Client: Which surface does this nanobody cover? Its target is anaerobic nitric oxide reductase flavorubredoxin from Clostridiaceae, possibly a single domain of it.

Target: MDPAGYEVVPEAPSPIPSESATPMNTEMPTYVCTVCGYVYDPVAGDPDNGVDPGTPWEEVPSDWTCPLCGVGKDQFEQN

Starting nanobody: QVQLVESGGGLVQAGDSLTLSCAASGRTSDIFNMGWFRQHPGKEREFVASIRFRDGETYYADSVKGRFTISRDDVKNMVYLQMNSLKPEDTAVYYCAATELIRDGNRVISEYYWGQGTQVTVSS

Structure prediction before any mutation:
Amino acid sequence: MDPAGYEVVPEAPSPIPSESATPMNTEMPTYVCTVCGYVYDPVAGDPDNGVDPGTPWEEVPSDWTCPLCGVGKDQFEQN
Amino acid sequence: QVQLVESGGGLVQAGDSLTLSCAASGRTSDIFNMGWFRQHPGKEREFVASIRFRDGETYYADSVKGRFTISRDDVKNMVYLQMNSLKPEDTAVYYCAATELIRDGNRVISEYYWGQGTQVTVSS
């Protein structure tokens, strides 16, 4: 017989809300300009050029350029 | 730390050539690249050329491409900038720069080292 069919819903809440530890992972990778060595750090962003702190590399506008040497994102490599 | 000493600046005529040298000393094993920036009067420092230490690849600003050549003697820890066909608009203080990448936990931080600069003046 399929009694109500369901095993008990897993123990009520997930143990700890993982979003406070996981979804906001501070491990966003940095990227280095292979031309001049500038490091884009997502934690710091590039606010003087319109990239707010906390912006992951993928969200940095495609027309953004290295603040030191002016090359495009295609010259950067992930660390 | 890394210390950088430039030499080779001076006063030349338009069309002349000049070679800048930069000697790196101190803890040089972690240098990622070296290169040159220049600063025109009243302007911000601008990129000129660089050489990447891992593979020797070179890069040039558009304004100097075809006229300037960067090279490296890794035995002597020297970087050179050969400047040909100089123009009055090349007049600037030229700074040697070195970049070291430092791992800080899970992140990489760049550390920049700068020379004191050498004046290049190109008269018309």

Consultant: It covers a largely nonpolar patch of strands and loops, target Val32 through Val39 plus Leu68 and Cys69, with acidic Asp41 and Glu77 alongside. Numbering is sequential along each chain, not an antibody scheme. Every structure and every effect on binding here is computed by a predictive model, not measured.

Client: What about methionine in place of Leu101 and arginine in place of Ser110, both in CDR3?

Consultant: That candidate is predicted to bind worse. Leu101 rests against target Val32, and Ser110 against target Val39. Arginine may be too bulky there, but no reliable pose emerges to test the idea.

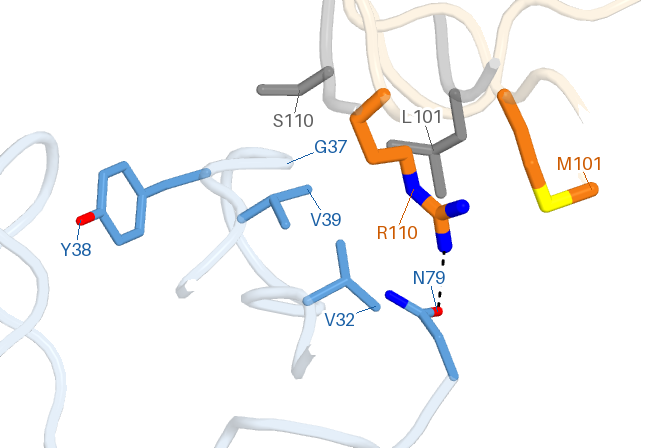
Arginine in place of Ser110 and methionine in place of Leu101 near target Val32 and Val39, with old side chains gray, new ones orange and target residues blue. Only one of the repeated predictions is pictured each time, with dashes for its possible hydrogen bonds; the discussion ignores those that don't recur across predictions.

Client: And tryptophan in place of Phe32 in CDR1, with glycine in place of Tyr59 in CDR2?

Consultant: Predicted affinity decreases. Phe32 covers target Val32, Thr34 and Gly37, while Tyr59 meets target Val35. Enlarging one ring and deleting the other could spoil that packing, though the new arrangement is uncertain.

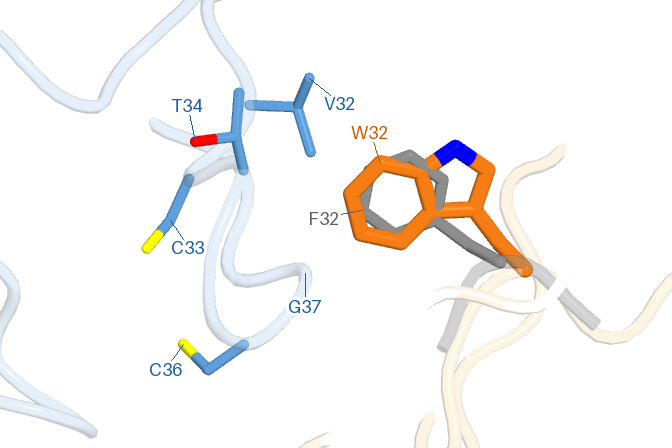
Tryptophan in place of Phe32, near target Val32, Thr34 and Gly37.

Client: Tyrosine in place of Arg52 in CDR2, with arginine in place of Ser110?

Consultant: This underperforms badly in silico. Arg52 lies against target Thr34 and hydrogen-bonds to it, which tyrosine may not reproduce. Without a dependable pose or separate substitutions, blame stays unassigned.

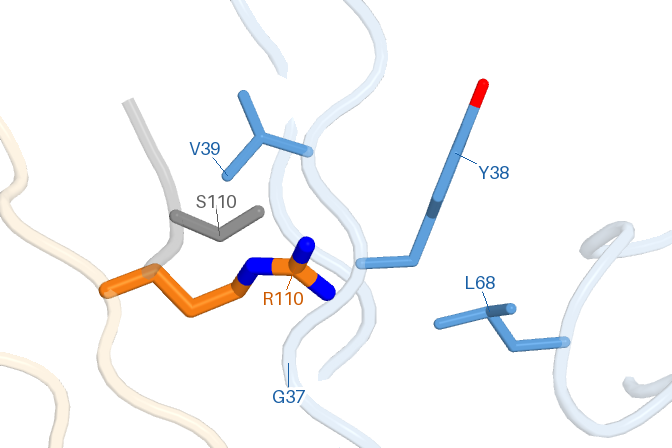
Arginine in place of Ser110, near target Gly37, Tyr38 and Val39.

Client: In CDR3, histidine in place of Ile109 and arginine in place of Tyr112?

Consultant: Predicted affinity is about level, so the baseline stays. Either residue at 109 only grazes target Val39. Arginine trades tyrosine's backbone bonds to target Gly37 and Tyr38 for one to Cys36, and packing on target Leu68 and Val39 is lost. The contacts don't explain why this costs so little.

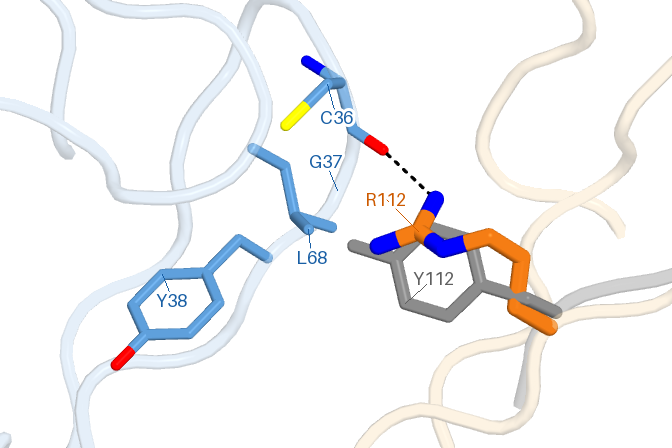
Arginine in place of Tyr112, near target Cys36, Tyr38 and Leu68.

Client: What does alanine in place of Ser110 do alone?

Consultant: It makes little predicted difference and isn't kept. Alanine still meets target Val39, suggesting the hydroxyl is dispensable in this baseline, although hydrogen bonds rearrange elsewhere.

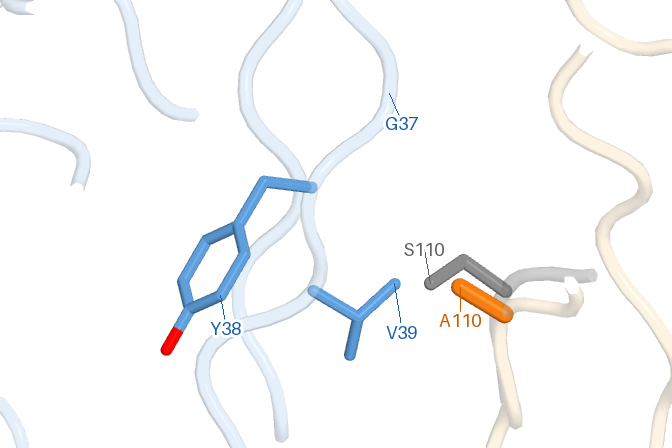
Alanine in place of Ser110, beside target Val39.

Client: How about phenylalanine in place of Ile102, tyrosine in place of Arg103 and methionine in place of Ile109?

Consultant: This CDR3 candidate outperforms in silico and becomes the baseline. Where isoleucine skimmed target Val39, Met109 lies against target Asp41, and binder Arg107 gains contact with target Val43. Methionine's flexible reach may help. Positions 102 and 103 have no lasting target contact before or after, but could contribute through loop shape.

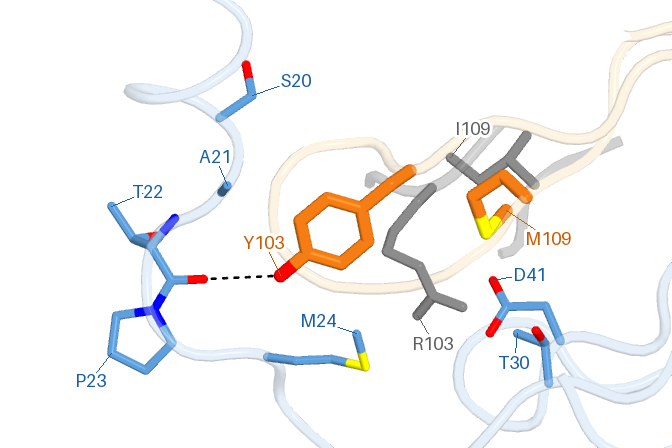
Methionine in place of Ile109 and tyrosine in place of Arg103, with target Met24, Thr30 and Asp41, the old binder overlaid on the new pose.

Client: Tryptophan in place of Asn33 in CDR1, with serine in place of Leu101?

Consultant: Predicted affinity decreases sharply. Tryptophan spreads over target Val35 to Gly37 but loses asparagine's hydrogen bond to the Val35 backbone. Serine gives up target Val32, and CDR3 loses contacts with target Thr30 and Asn79. Either substitution could be responsible.

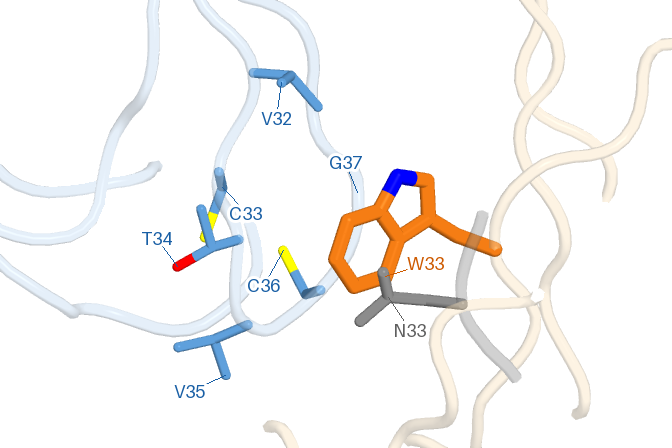
Tryptophan in place of Asn33, near target Val35, Cys36 and Gly37.

Client: And just phenylalanine in place of Tyr112?

Consultant: It is expected to help, and joins the baseline. Tyrosine's hydrogen bond, by now to the target Cys36 backbone, gives way to packing there, while the ring keeps target Gly37, Tyr38 and Leu68. This nonpolar spot seems to prefer the ring without its hydroxyl, which is costly to take out of water.

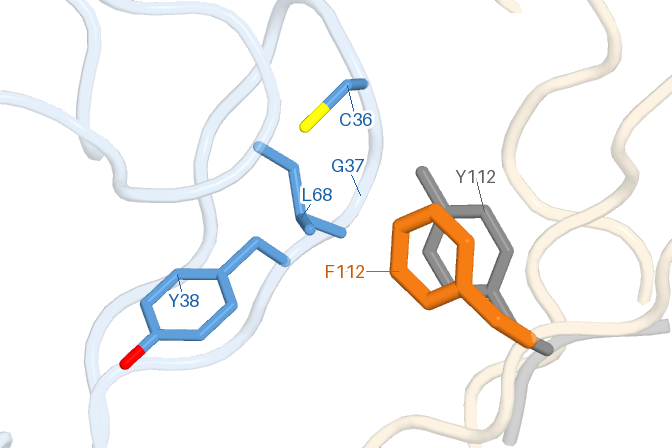
Phenylalanine in place of Tyr112, among target Cys36, Gly37, Tyr38 and Leu68.

Client: Glycine in place of Asn106, leucine in place of Val108 and valine in place of Met109?

Consultant: Together they are expected to hurt. The pose moves, position 108 loses its backbone hydrogen bond to target Thr30, and the shorter Val109 leaves target Asp41. Position 106 stays unengaged. A new bond from binder Tyr103 to target Asn79 apparently cannot compensate.

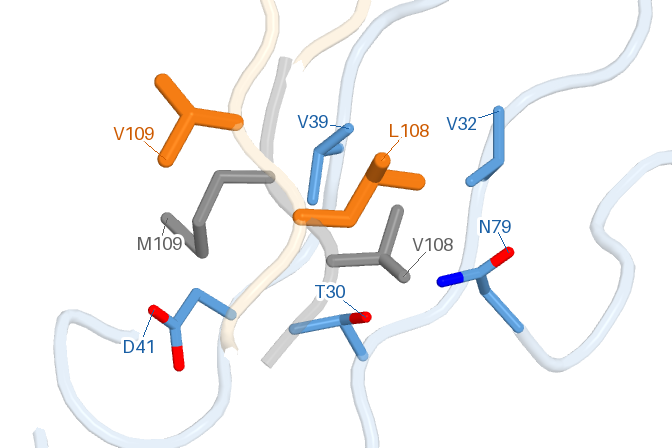
Leucine in place of Val108 and valine in place of Met109, near target Thr30, Asp41 and Asn79.

Client: What if leucine in place of Val108 comes with asparagine in place of Ser110?

Consultant: That is predicted to bind far worse. Both residues touch target Val39, but the hydrogen bonds from position 108 to target Thr30 and from 110 to target Gly37 disappear. Met109 also leaves target Asp41, so leucine may be displacing the loop.

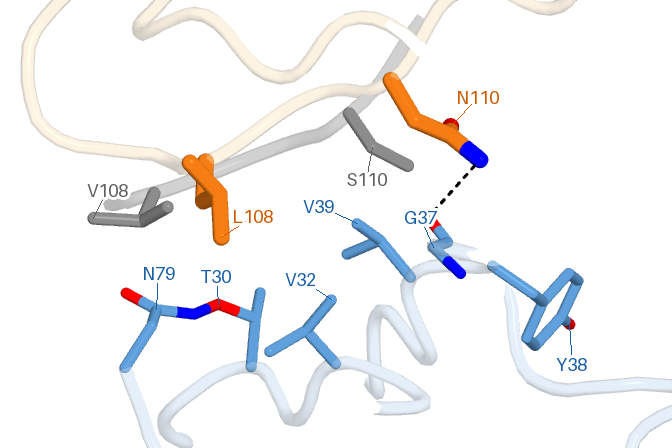
Leucine in place of Val108 and asparagine in place of Ser110, near target Thr30, Gly37 and Val39.

Client: Valine in place of Phe32 and proline in place of Ser110?

Consultant: The pair underperforms heavily in silico. Valine falls short of the patch phenylalanine covers, and proline cannot donate a hydrogen bond to target Gly37. The nanobody repositions, and its Arg107 loses the salt bridge to target Asp41.

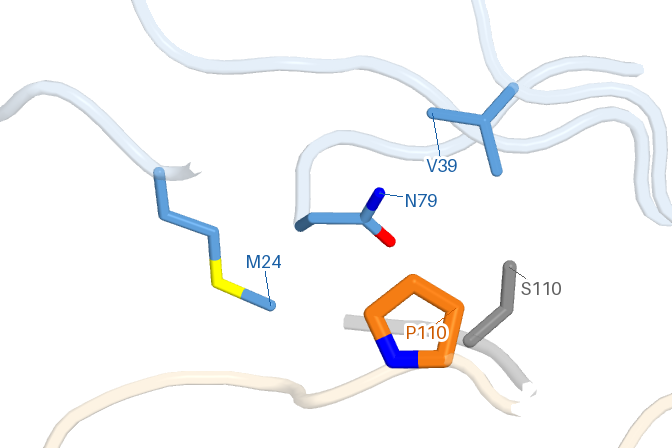
Proline in place of Ser110, near target Val39 and Asn79, the old binder overlaid on the new pose.

Client: And asparagine in place of Ser110 by itself?

Consultant: Predicted binding is essentially unchanged, so serine stays. Asparagine preserves both the bond to target Gly37 and the contact with Val39. That points to Leu108, alone or in combination, as the problem in their earlier pairing.

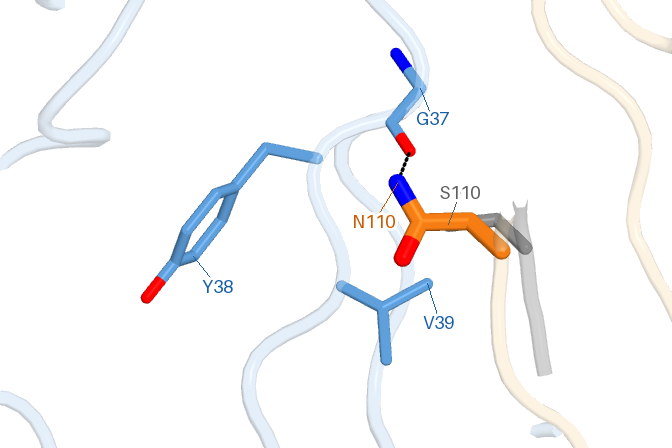
Asparagine in place of Ser110, near target Gly37 and Val39, the old binder overlaid on the new pose.

Client: Serine in place of Arg107, with proline in place of Ser110?

Consultant: Expect a large decrease in predicted affinity. Serine has neither the charge to pair with target Asp41 nor arginine's reach across Thr30 and Val43. Proline again forfeits the bond to target Gly37, so both may contribute.

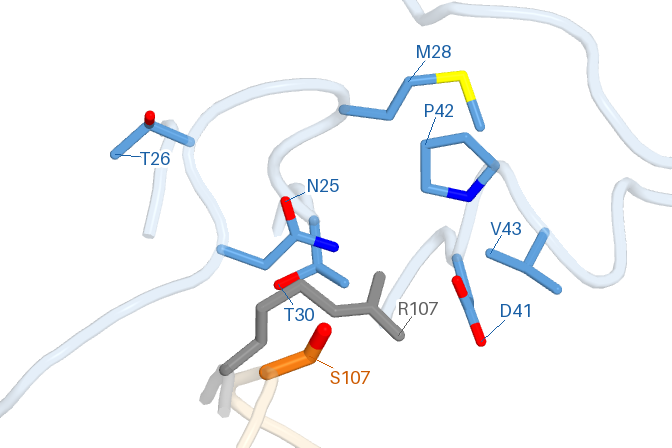
Serine in place of Arg107, near target Thr30, Asp41 and Val43.

Client: Lysine in place of Tyr59, aspartate in place of Leu101 and tyrosine in place of Asn106?

Consultant: This candidate is predicted to bind much worse. Lysine retains target Val35 and position 106 remains free, but the pose changes and binder Asn33 loses its bond to Val35. Aspartate may be unwelcome where leucine brushes nonpolar target Val32 and Val39.

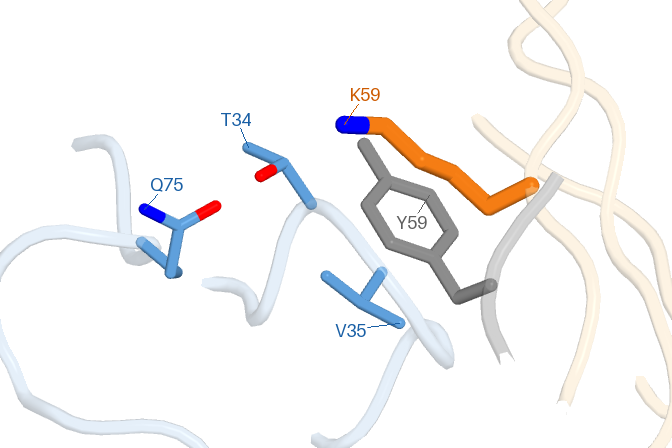
Lysine in place of Tyr59, near target Thr34, Val35 and Gln75.

Client: What about arginine in place of Asn33?

Consultant: It underperforms in silico. Arginine keeps the backbone bond to target Val35 and adds one to Thr34, yet binder Arg54 loses its salt bridge with target Glu77. The extra bulk and charge may disturb CDR2.

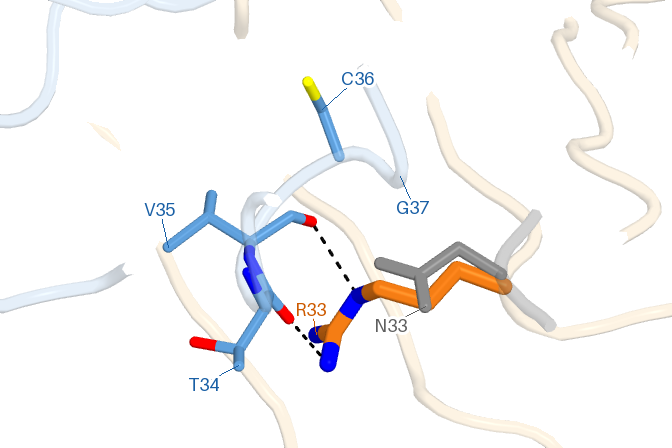
Arginine in place of Asn33, near target Thr34, Val35 and Cys36.

Client: In CDR3, serine in place of Thr99, serine in place of Met109 and tyrosine in place of Phe112?

Consultant: These are expected to hurt considerably. Ser99 loses threonine's bond to target Cys36 and most of its contact with Gly37, while Ser109 no longer reaches target Asp41. Tyrosine also restores the hydroxyl that the predictions disfavor.

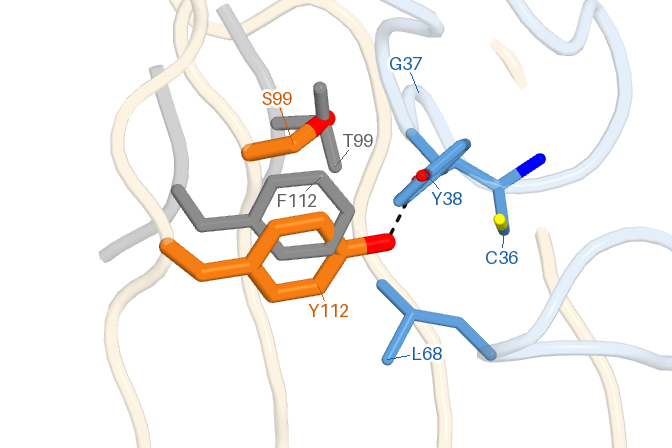
Tyrosine in place of Phe112 and serine in place of Thr99, near target Cys36, Gly37 and Leu68.

Client: Tyrosine in place of Val108?

Consultant: It is roughly neutral in silico, and valine stays. The backbone bond to target Thr30 and the packing against Asn79 both survive, suggesting that backbone placement matters more here than side-chain size.

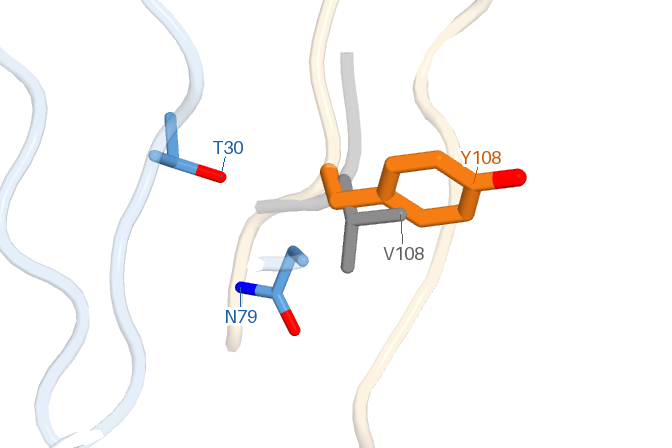
Tyrosine in place of Val108, with target Thr30 and Asn79.

Client: Arginine in place of Asn106 and glycine in place of Phe112?

Consultant: Predicted affinity decreases. Position 106 gains a backbone bond to target Asn25, but glycine abandons target Cys36, Gly37, Tyr38 and Leu68, and binder Ser110 loses its hydrogen bond. The missing ring probably outweighs the gain.

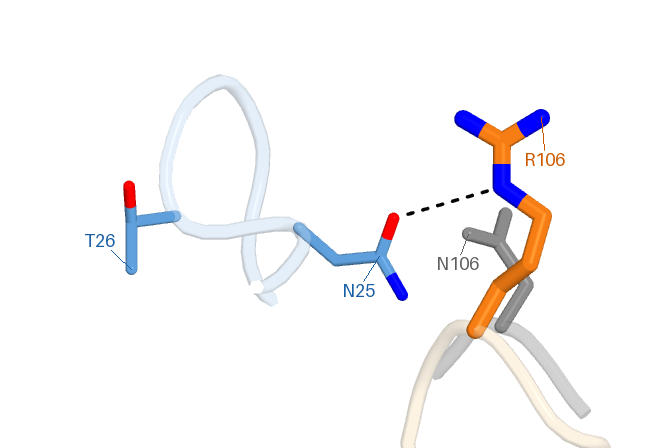
Arginine in place of Asn106, near target Asn25 and Thr26.

Client: Proline in place of Tyr59 and valine in place of Thr99?

Consultant: The pair is predicted to bind better and is carried forward. Proline keeps the contact with target Val35. Valine stays against target Gly37 while dropping threonine's bond to Cys36. A similarly shaped nonpolar side chain may suit that spot, though neither substitution can take sole credit.

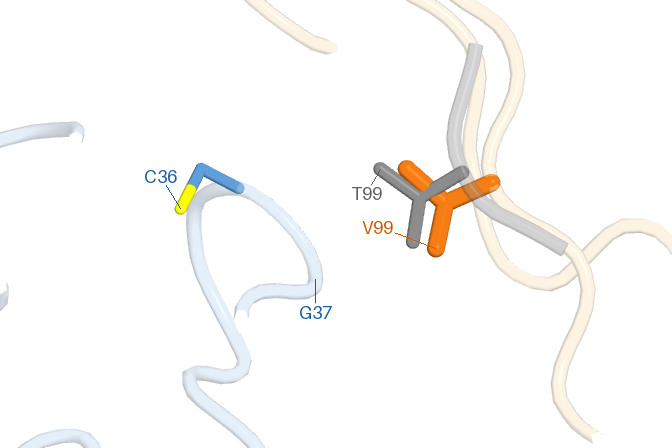
Valine in place of Thr99, beside target Cys36 and Gly37.

Client: Which design is best overall?

Consultant: That one, with predicted binding far better than the start. It carries Pro59, Val99, Phe102, Tyr103, Met109 and Phe112.

Final nanobody: QVQLVESGGGLVQAGDSLTLSCAASGRTSDIFNMGWFRQHPGKEREFVASIRFRDGETPYADSVKGRFTISRDDVKNMVYLQMNSLKPEDTAVYYCAAVELFYDGNRVMSEFYWGQGTQVTVSS

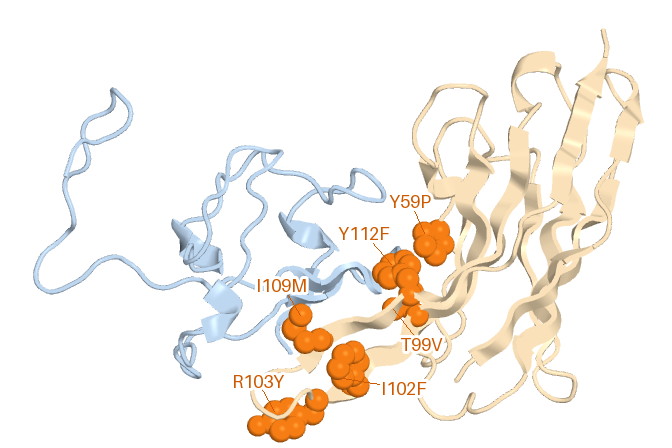
The final complex, with the target pale blue, the binder pale orange and side chains that differ from the start as orange spheres.

Client: So what does this target want from a binder?

Consultant: The predictions favor nonpolar cover for the central patch: Phe32 and Leu101 on target Val32, Pro59 and framework Phe47 on target Val35, Val99 on target Gly37, and Phe112 and framework Phe37 on target Leu68. Compact polar residues at binder positions 33, 50 and 110 bond to the target backbone, as does Arg52. At the edges, Arg54 and Arg107 pair with target Glu77 and Asp41, and binder Met109 is long enough to reach Asp41 too.

They disfavor bulk at binder position 33 and a hydroxyl on the ring at 112. From combined substitutions only, they also argue against leucine at 108, proline or arginine at 110, polar residues at 101, and shrinking positions 32, 107, 109 or 112. On this surface, preserving packing and salt bridges appears more useful than adding hydrogen bonds.